Target, a chaperonin-like RbcX protein from Streptophyta: MFVPGFGEKSPEAKAADSLHNFFTFTALKIVLSQLQSYNPDAYKDLMEFAQKSPLKDGDEFVHQLMRVSPQHKTLAMRILEVRSAYASEDFEWDNVQKLSKKRMEESNTKVLREFLQQSSGMS

Starting minibinder, 67 residues: SDKEENALMIKFMKVDFEDIAKSMGGDDSEELEKLEKKFEKAENANDVDEAEDVFLKLVKLVLARAQ

Folding the sequences together gives this model.
């Protein structure tokens, strides 16, 4: 499947890795949003950790978070739980469908604008 | 705050976006340039929704090549 070159992954392999990481950091954002209203102290701790993190490798982010404290380990487990639920139940390329719909709406707006400009003679 | 959360997410996507774009080696350069400009605009506006849309468009563009 993957063909290692001179230590550089293919664009396709990088994109697949990035999508995996996207699920992890989307889960982080969801957990932060939940904590902000329910548990502000946990929110502050998680946010401070995330701000110091390179945010490159989602699995590495979670591993490092688990090692900070028992409370941080609980937050890391929650991120993994949310990630799994999001990936399996909510993200069946809904963003692809959303992007397609948005592109269609933008195209329709452009066509209508051009039509109105031509029809009005730009009075 | 929402601004800080948005900035974190955009920072993550920027690193991967740039790395993927660089690895494409000039393929799809016109569409890629359009996506790069849109992503920069979203980053400057701290618009995480638009940044996500553009990021996922890049991912889709690249994965479609594997087909």
């Amino acid at each position: 499947m993957f063909v290692p070159g001179f230590g550089e992954k293919s664009p396709e392999a990088k994109a697949a890795d990035s999508l995996h990481n996207f699920f992890t950091f989307t889960a982080l954002k969801i957990v932060l949003s939940q904590l902000q209203s329910y548990n502000p102290d946990a929110y502050k701790d998680l946010m401070e950790f995330a701000q110091k993190s390179p945010l490159k490798d989602g699995d590495e982010f979670v591993h490092q978070l688990m090692r900070v404290s028992p409370q941080h380990k609980t937050l890391a487990m929650r991120i993994l739980e949310v990630r799994s639920a999001y990936a399996s139940e909510d993200f069946e390329w809904d963003n692809v469908q959303k992007l397609s719909k948005k592109r269609m709406e933008e195209s329709n707006t452009k066509v209508l604008r051009e039509f109105l400009q031509q029809s009005s003679g730009m009075s | 705050s929402d601004k800080e959360e948005n900035a974190l997410m955009i920072k993550f996507m920027k690193v991967d976006f740039e790395d993927i774009a660089k690895s494409m080696g000039g393929d799809d350069s016109e569409e890629l340039e359009k996506l790069e400009k849109k992503f920069e605009k979203a980053e400057n506006a701290n618009d995480v929704d638009e940044a996500e849309d553009v990021f996922l468009k890049l991912v889709k563009l690249v994965l479609a090549r594997a087909q």

The site was a largely helical surface. The binder's first helix ran from target Y43 and L32, past F22, F25 and loop residue L55, to A15 and P11. Its third helix also met F22, with salt bridges to K29 and E12 on either side. Below, residues named by letter and number are the target's, while binder residues go by position. All structures and effects on binding were computed, and none was measured.

## Round 1

The swaps were E to Y at position 5, M to W at 13 and K to M at 57. The glutamate had hydrogen-bonded to Y43 beside L32 and M47, the methionine had touched F22, and the lysine had no lasting contact. The modelled interface deteriorated sharply, leaving no reliable placement. The two large rings may have crowded it.

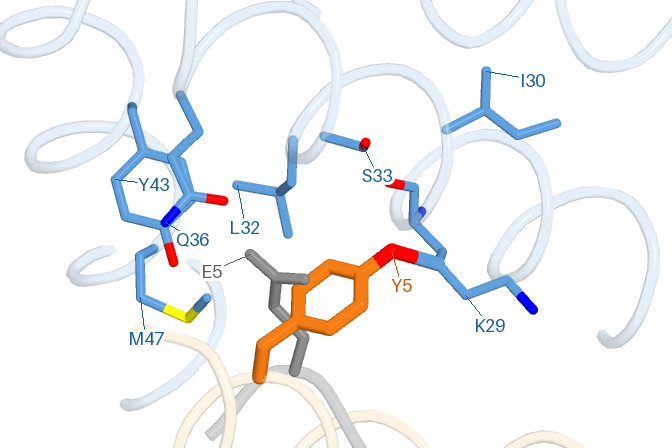
E to Y at position 5 near L32, Y43 and M47, with the old side chain gray, the new one orange and target residues blue. The close-ups each come from a single predicted structure, whose polar contacts are dashed; the discussion ignores those that don't recur across predictions.

## Round 2

D to N at position 16 changed a hydrogen-bond partner of S18, and I to W at 20 enlarged a side chain lying against K14 and A15. The pair was predicted to impair binding. Tryptophan bonded to S18, but asparagine only grazed it, and position 19 traded its K14 salt bridge for one with K56. The bulky ring perhaps displaced its neighbours.

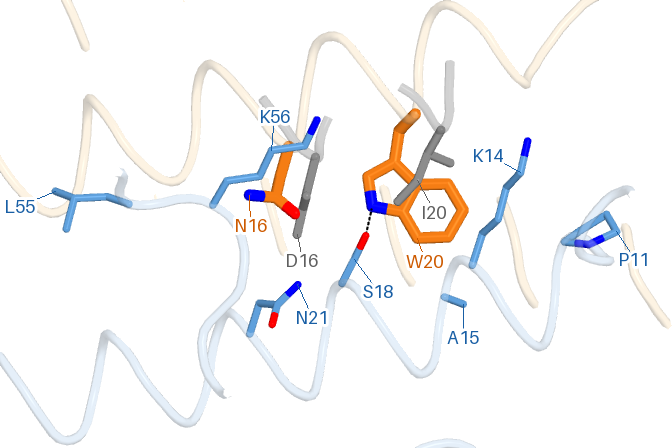
I to W at position 20 and D to N at 16, near K14, A15 and S18.

## Round 3

F to Q at position 55 and L to Y at 56 replaced two residues resting on F22, the first also on S18. They were expected to hurt badly. No convincing complex emerged, possibly because F22 lost nonpolar cover.

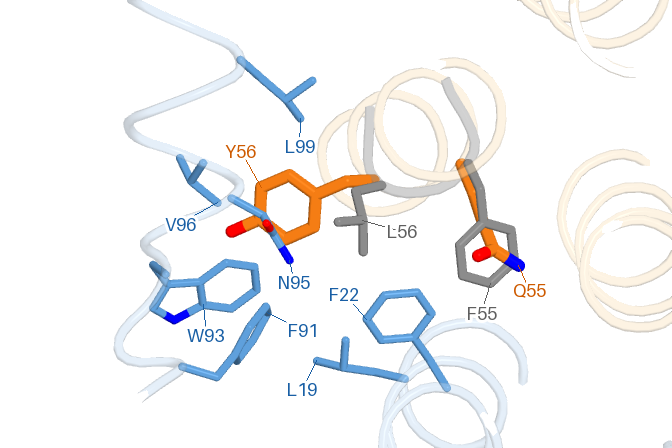
L to Y at position 56 and F to Q at 55, overlaid on the parent's pose near F22 and F91.

## Round 4

E to I at position 5 removed the bond to Y43. With it came V to I at 15, which had brushed K56, and L to M at 63, which had touched A15. The modelled interface improved, and this became the parent sequence.

Position 5 now nestled among K29, L32, S33 and Y43, position 15 reached L55, and position 63 added E12. The binder's first two residues also bonded to Q36. Isoleucine plausibly suited the greasy surroundings of L32 better than a carboxylate, though no swap was tested alone.

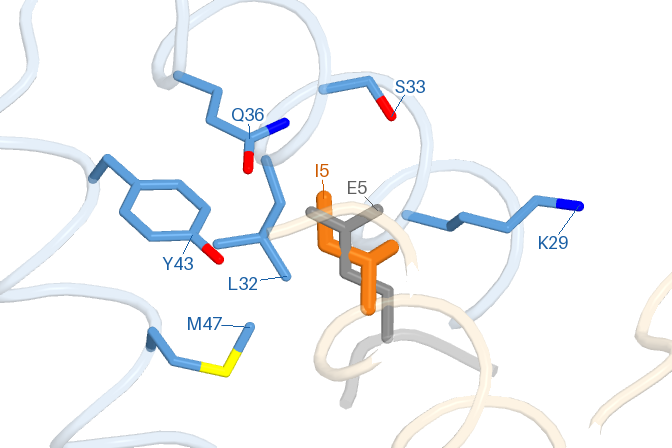
E to I at position 5, among K29, L32, S33 and Y43.

## Round 5

S to K at position 1, whose backbone had bonded to Q36 and Y43, accompanied F to Y at 55, the ring against S18 and F22. Predicted binding held level, and the parent stayed. Lysine found no lasting partner, while tyrosine kept F22 and bonded to the S18 backbone, suggesting room for a hydroxyl.

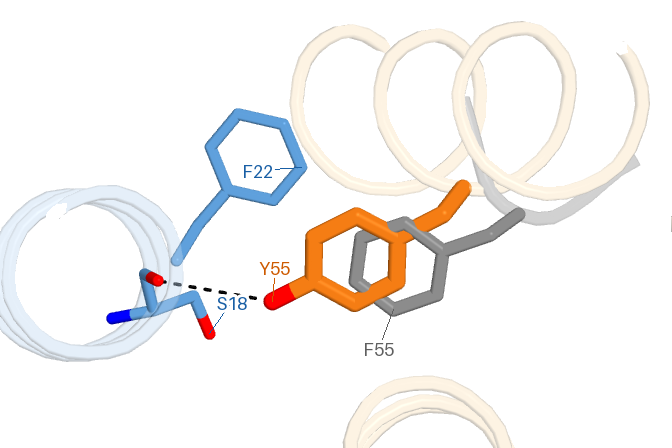
F to Y at position 55, beside S18 and F22.

## Round 6

The swaps were I to V at position 15, I to Y at 20 and F to I at 55, previously against L55, K14/A15 and S18/F22 respectively. They were predicted to impair binding severely. Valine lost L55, and position 55 hardly reached its partners. Tyrosine kept its contacts, but position 19 lost K14. Thinner packing was a likely contributor.

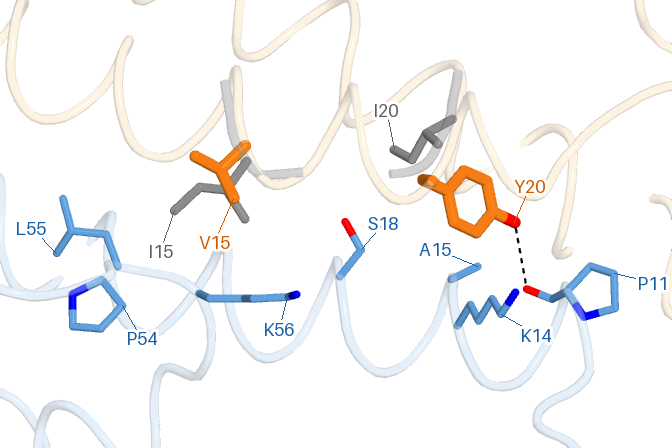
I to Y at position 20 and I to V at 15, near K14, A15 and L55.

## Round 7

L to F at position 56 altered a contact with F22 and F91, and M to L at 63 one with E12 and A15. The modelled interface deteriorated. Phenylalanine exchanged F91 for L19 and W93, and leucine added V96, so the contacts gave no clear explanation.

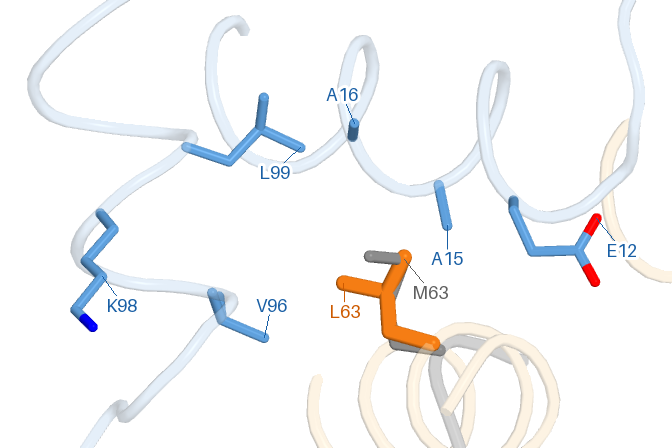
M to L at position 63, near E12, A15 and V96.

## Round 8

S to A at position 1, the terminal partner of Q36 and Y43, came with M to Y at 9, which had spanned F22, F25, T26 and K29. This was expected to hurt. Tyrosine bonded to T26 but left F22, and the terminal bonds and position 52's salt bridge to K29 disappeared. The new bond apparently could not compensate.

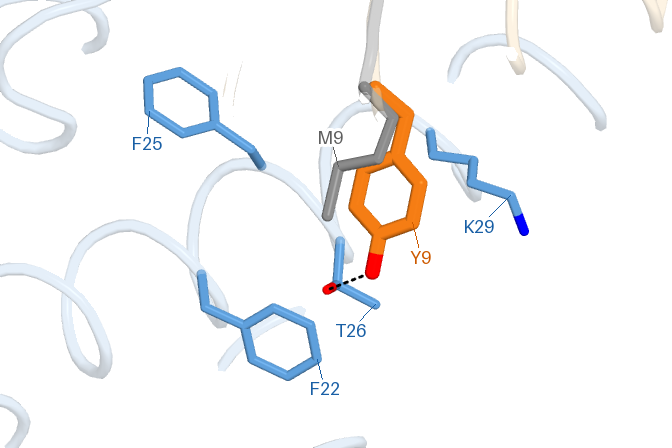
M to Y at position 9, with F22, F25, T26 and K29.

## Round 9

This round made D to Y at position 2, M to Y at 13 and V to I at 48. The old residues had bonded to Q36, touched F22 and skimmed K29, respectively. The modelled interface deteriorated drastically, with no dependable pose. As in round 1, a ring at 13 was a suspect, but an unproven one.

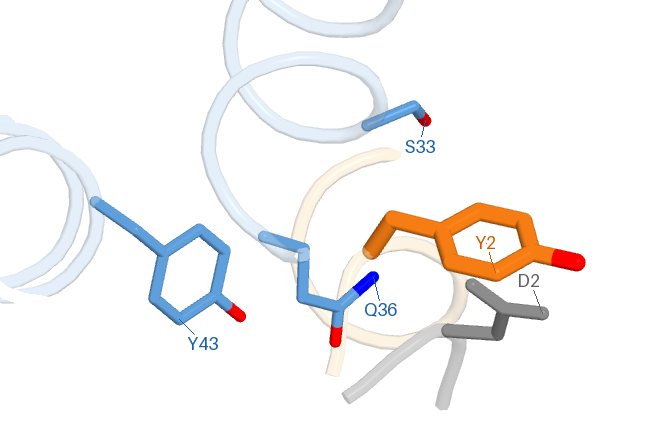
D to Y at position 2, overlaid on the parent's pose near Q36 and Y43.

## Round 10

E to A at position 4 removed a hydrogen bond to Y43, while K to N at 60 changed a residue with no regular partner. Predicted binding was essentially unchanged, so the parent stood. Both new side chains only skimmed the target, implying that the bond was dispensable.

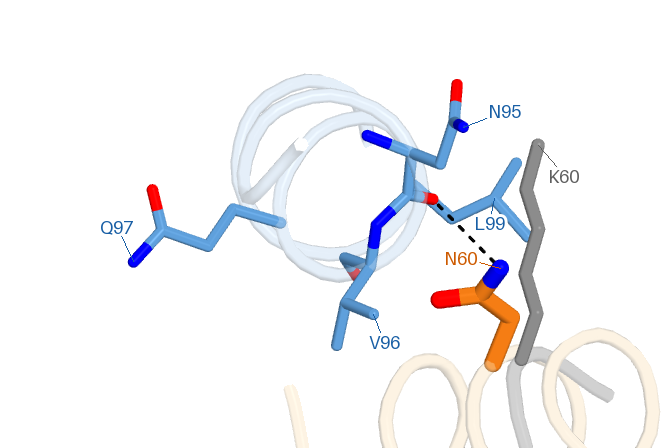
K to N at position 60, near V96 and Q97.

## Round 11

E to F at position 52 and R to S at 65 replaced the salt-bridge partners of K29 and E12; the glutamate had also touched F22. The pair was expected to hurt greatly. The binder had no trustworthy placement, perhaps owing to the lost charge pairing or to crowding at F22.

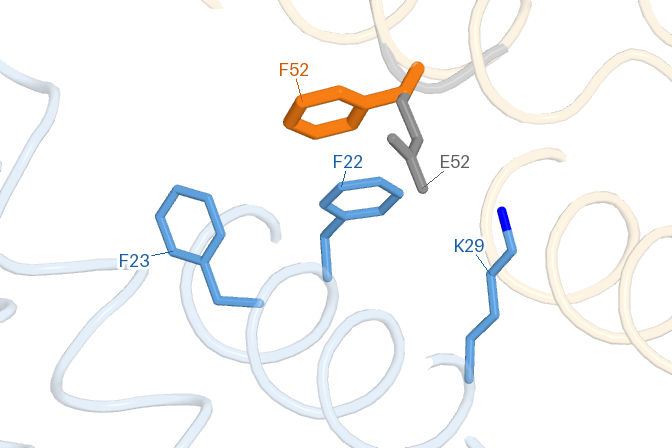
E to F at position 52, near F22 and K29.

## Round 12

I to V at position 5 shortened the residue among K29, L32, S33 and Y43, and L to E at 8 put a charge where leucine had met M47 and A50. The modelled interface fared about the same, and the parent was retained. Valine touched K29 and M47, glutamate touched L55, and position 4 bonded to Q51. This end seemed able to rearrange.

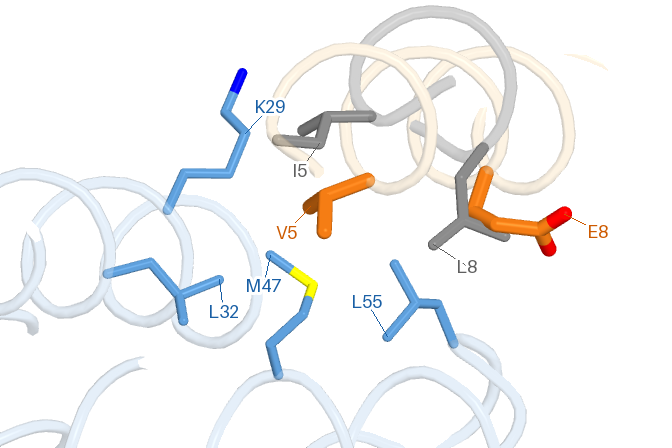
I to V at position 5 and L to E at 8, with the parent overlaid on the new pose near K29, M47 and L55.

## Round 13

F to D at position 12 replaced a ring among N21, F22, F25 and L55. It came with I to L at 20, by K14 and A15, and L to Y at 56, by F22 and F91. Together they were predicted to impair binding heavily. Position 20 kept its partners, but 12 and 56 both lost F22. Although aspartate bonded to N21, burying its charge against F25 and L55 was probably costly.

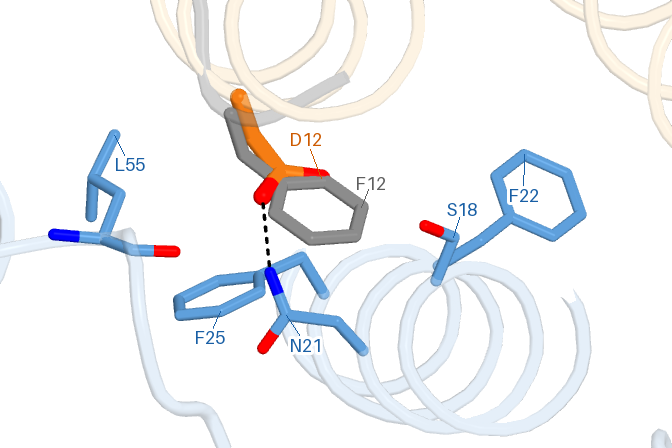
F to D at position 12, among N21, F22, F25 and L55.

## Round 14

F to W at position 12 enlarged that same ring, alongside I to L at 20 again and Q to S at 67, which had no stable contact. The swaps were expected neither to help nor to hurt, and were not kept. Positions 12 and 20 retained their partners, making leucine an unlikely sole cause of the previous result.

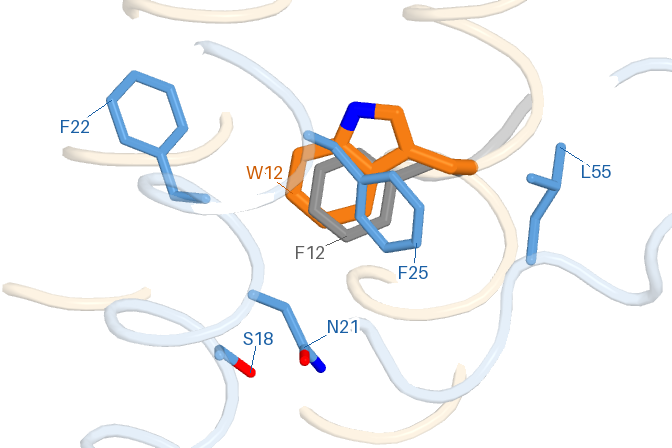
F to W at position 12, among N21, F22, F25 and L55.

## Round 15

The swaps were K to R at position 11, F to V at 55 and V to N at 59. The originals had touched L55, rested on S18 and F22, and grazed A15, respectively. The modelled interface deteriorated steeply. Arginine bonded to the backbone of A50, Q51 and S53, and asparagine to that of A15, but valine scarcely reached F22. Every design lacking a ring at 55 had fared poorly, suggesting that it mattered.

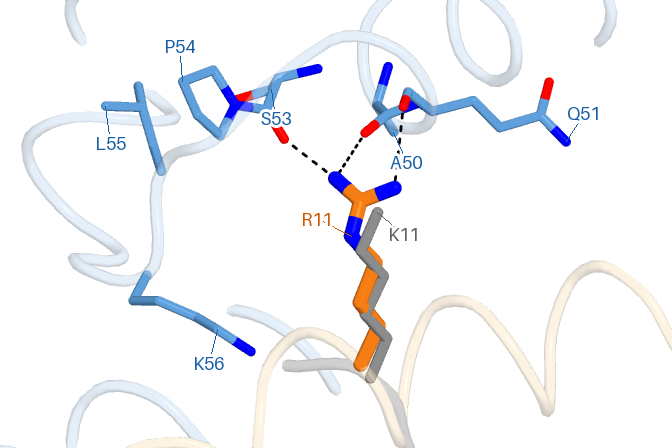
K to R at position 11, near A50, Q51 and S53.

## Round 16

M to F at position 9 and F to A at 12 changed two contacts with F22 and F25, while R to V at 65 removed the E12 salt bridge. Predicted binding barely moved, and the parent remained. The new ring kept all of methionine's partners, perhaps offsetting the small alanine, which still touched F25 and L55. The salt bridge appeared expendable here.

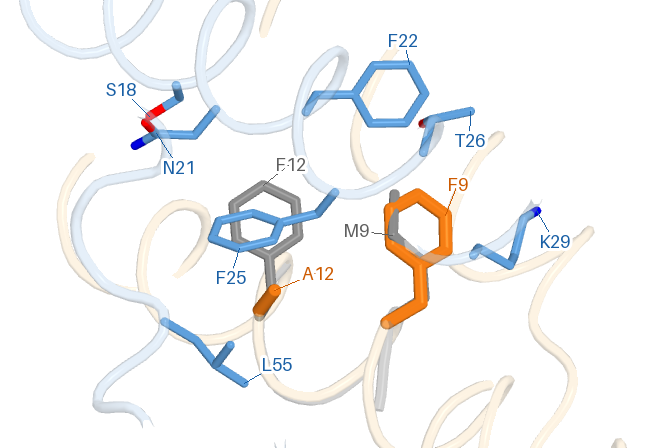
M to F at position 9 and F to A at 12, near F22, F25 and L55.

## Round 17

D to Q at position 16 lengthened a hydrogen-bond partner of S18 and N21, and S to A at 23 removed a hydroxyl beside P11 and K14. The pair was predicted to improve binding and became the parent sequence.

Glutamine bridged S18 and the K56 backbone, a span the shorter asparagine of round 2 had not secured. Alanine kept its contacts and may have stabilized the helix, and the binder's third helix gained packing against E12 and A15. Either swap could have contributed.

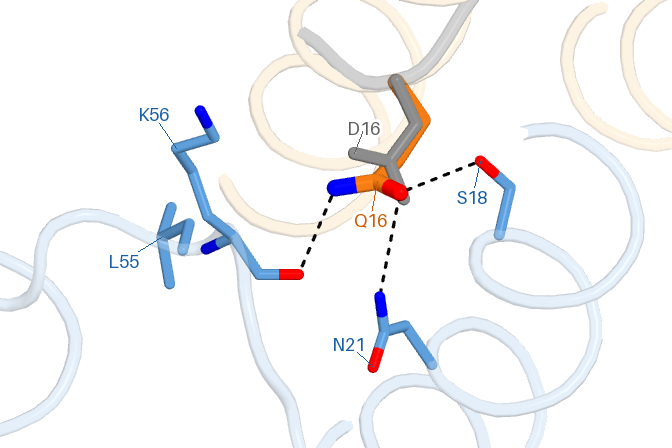
D to Q at position 16, near S18, N21 and K56.

## Round 18

S to V at position 1 changed the partner of Q36 and Y43, and E to S at 52 removed the charge facing K29. The modelled interface deteriorated. Valine only brushed Q36, and serine kept F22 without the salt bridge. Rounds 8 and 11 had also lost that bridge, hinting at its value.

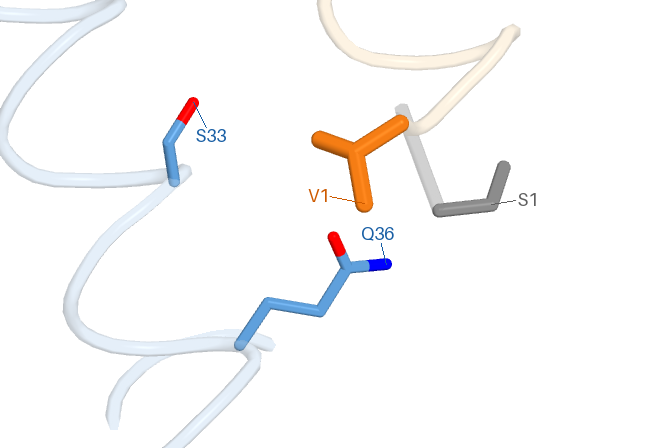
S to V at position 1, with the parent overlaid on the new pose near S33 and Q36.

## Round 19

L to N at position 8 replaced a contact with M47, A50 and L55, and M to I at 9 one with F22, F25, T26 and K29. These were expected to hurt. Asparagine kept only L55, and isoleucine only K29. Since position 8 had tolerated glutamate, isoleucine's short reach was the likelier cause.

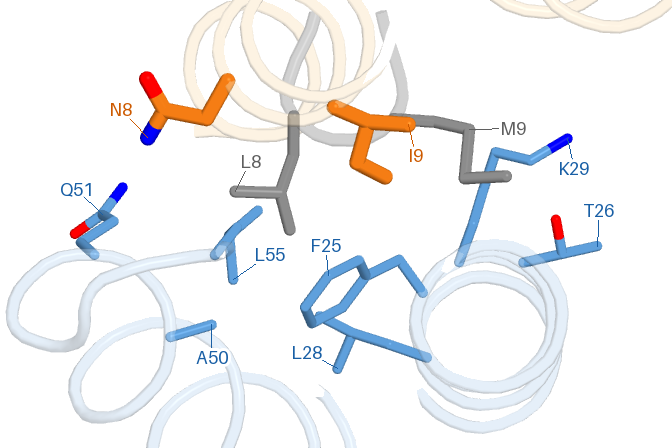
M to I at position 9 and L to N at 8, near F25, K29 and L55.

## What the predictions favored

The best design carried the swaps of rounds 4 and 17, with a confidently modelled interface and better predicted binding than the start.

Final sequence: SDKEINALMIKFMKIQFEDIAKAMGGDDSEELEKLEKKFEKAENANDVDEAEDVFLKLVKLVMARAQ

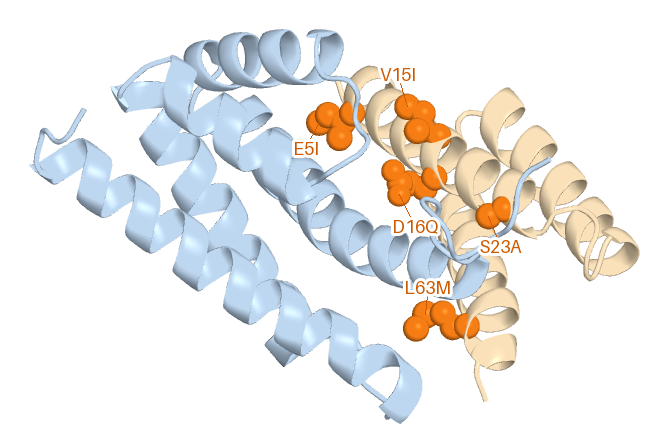
The final complex, target pale blue and binder pale orange, with side chains changed from the start as orange spheres.

The predictions favored nonpolar cover over F22 and F25: methionine or phenylalanine at binder position 9, an uncharged residue at 12, an aromatic ring at 55 and leucine at 56. Around that core they favored isoleucine at 5 and 15, glutamine at 16 to link S18 with the K56 backbone, alanine at 23, methionine at 63 and glutamate at 52 facing K29. Positions 4, 8, 60 and 65 seemed more forgiving.

Because swaps always came in groups, these preferences remained inferences. The changes to avoid, on the same evidence, were rings at 13, 20 or 56, aspartate at 12, and any replacement at 9 or 55 that gave up contact with F22.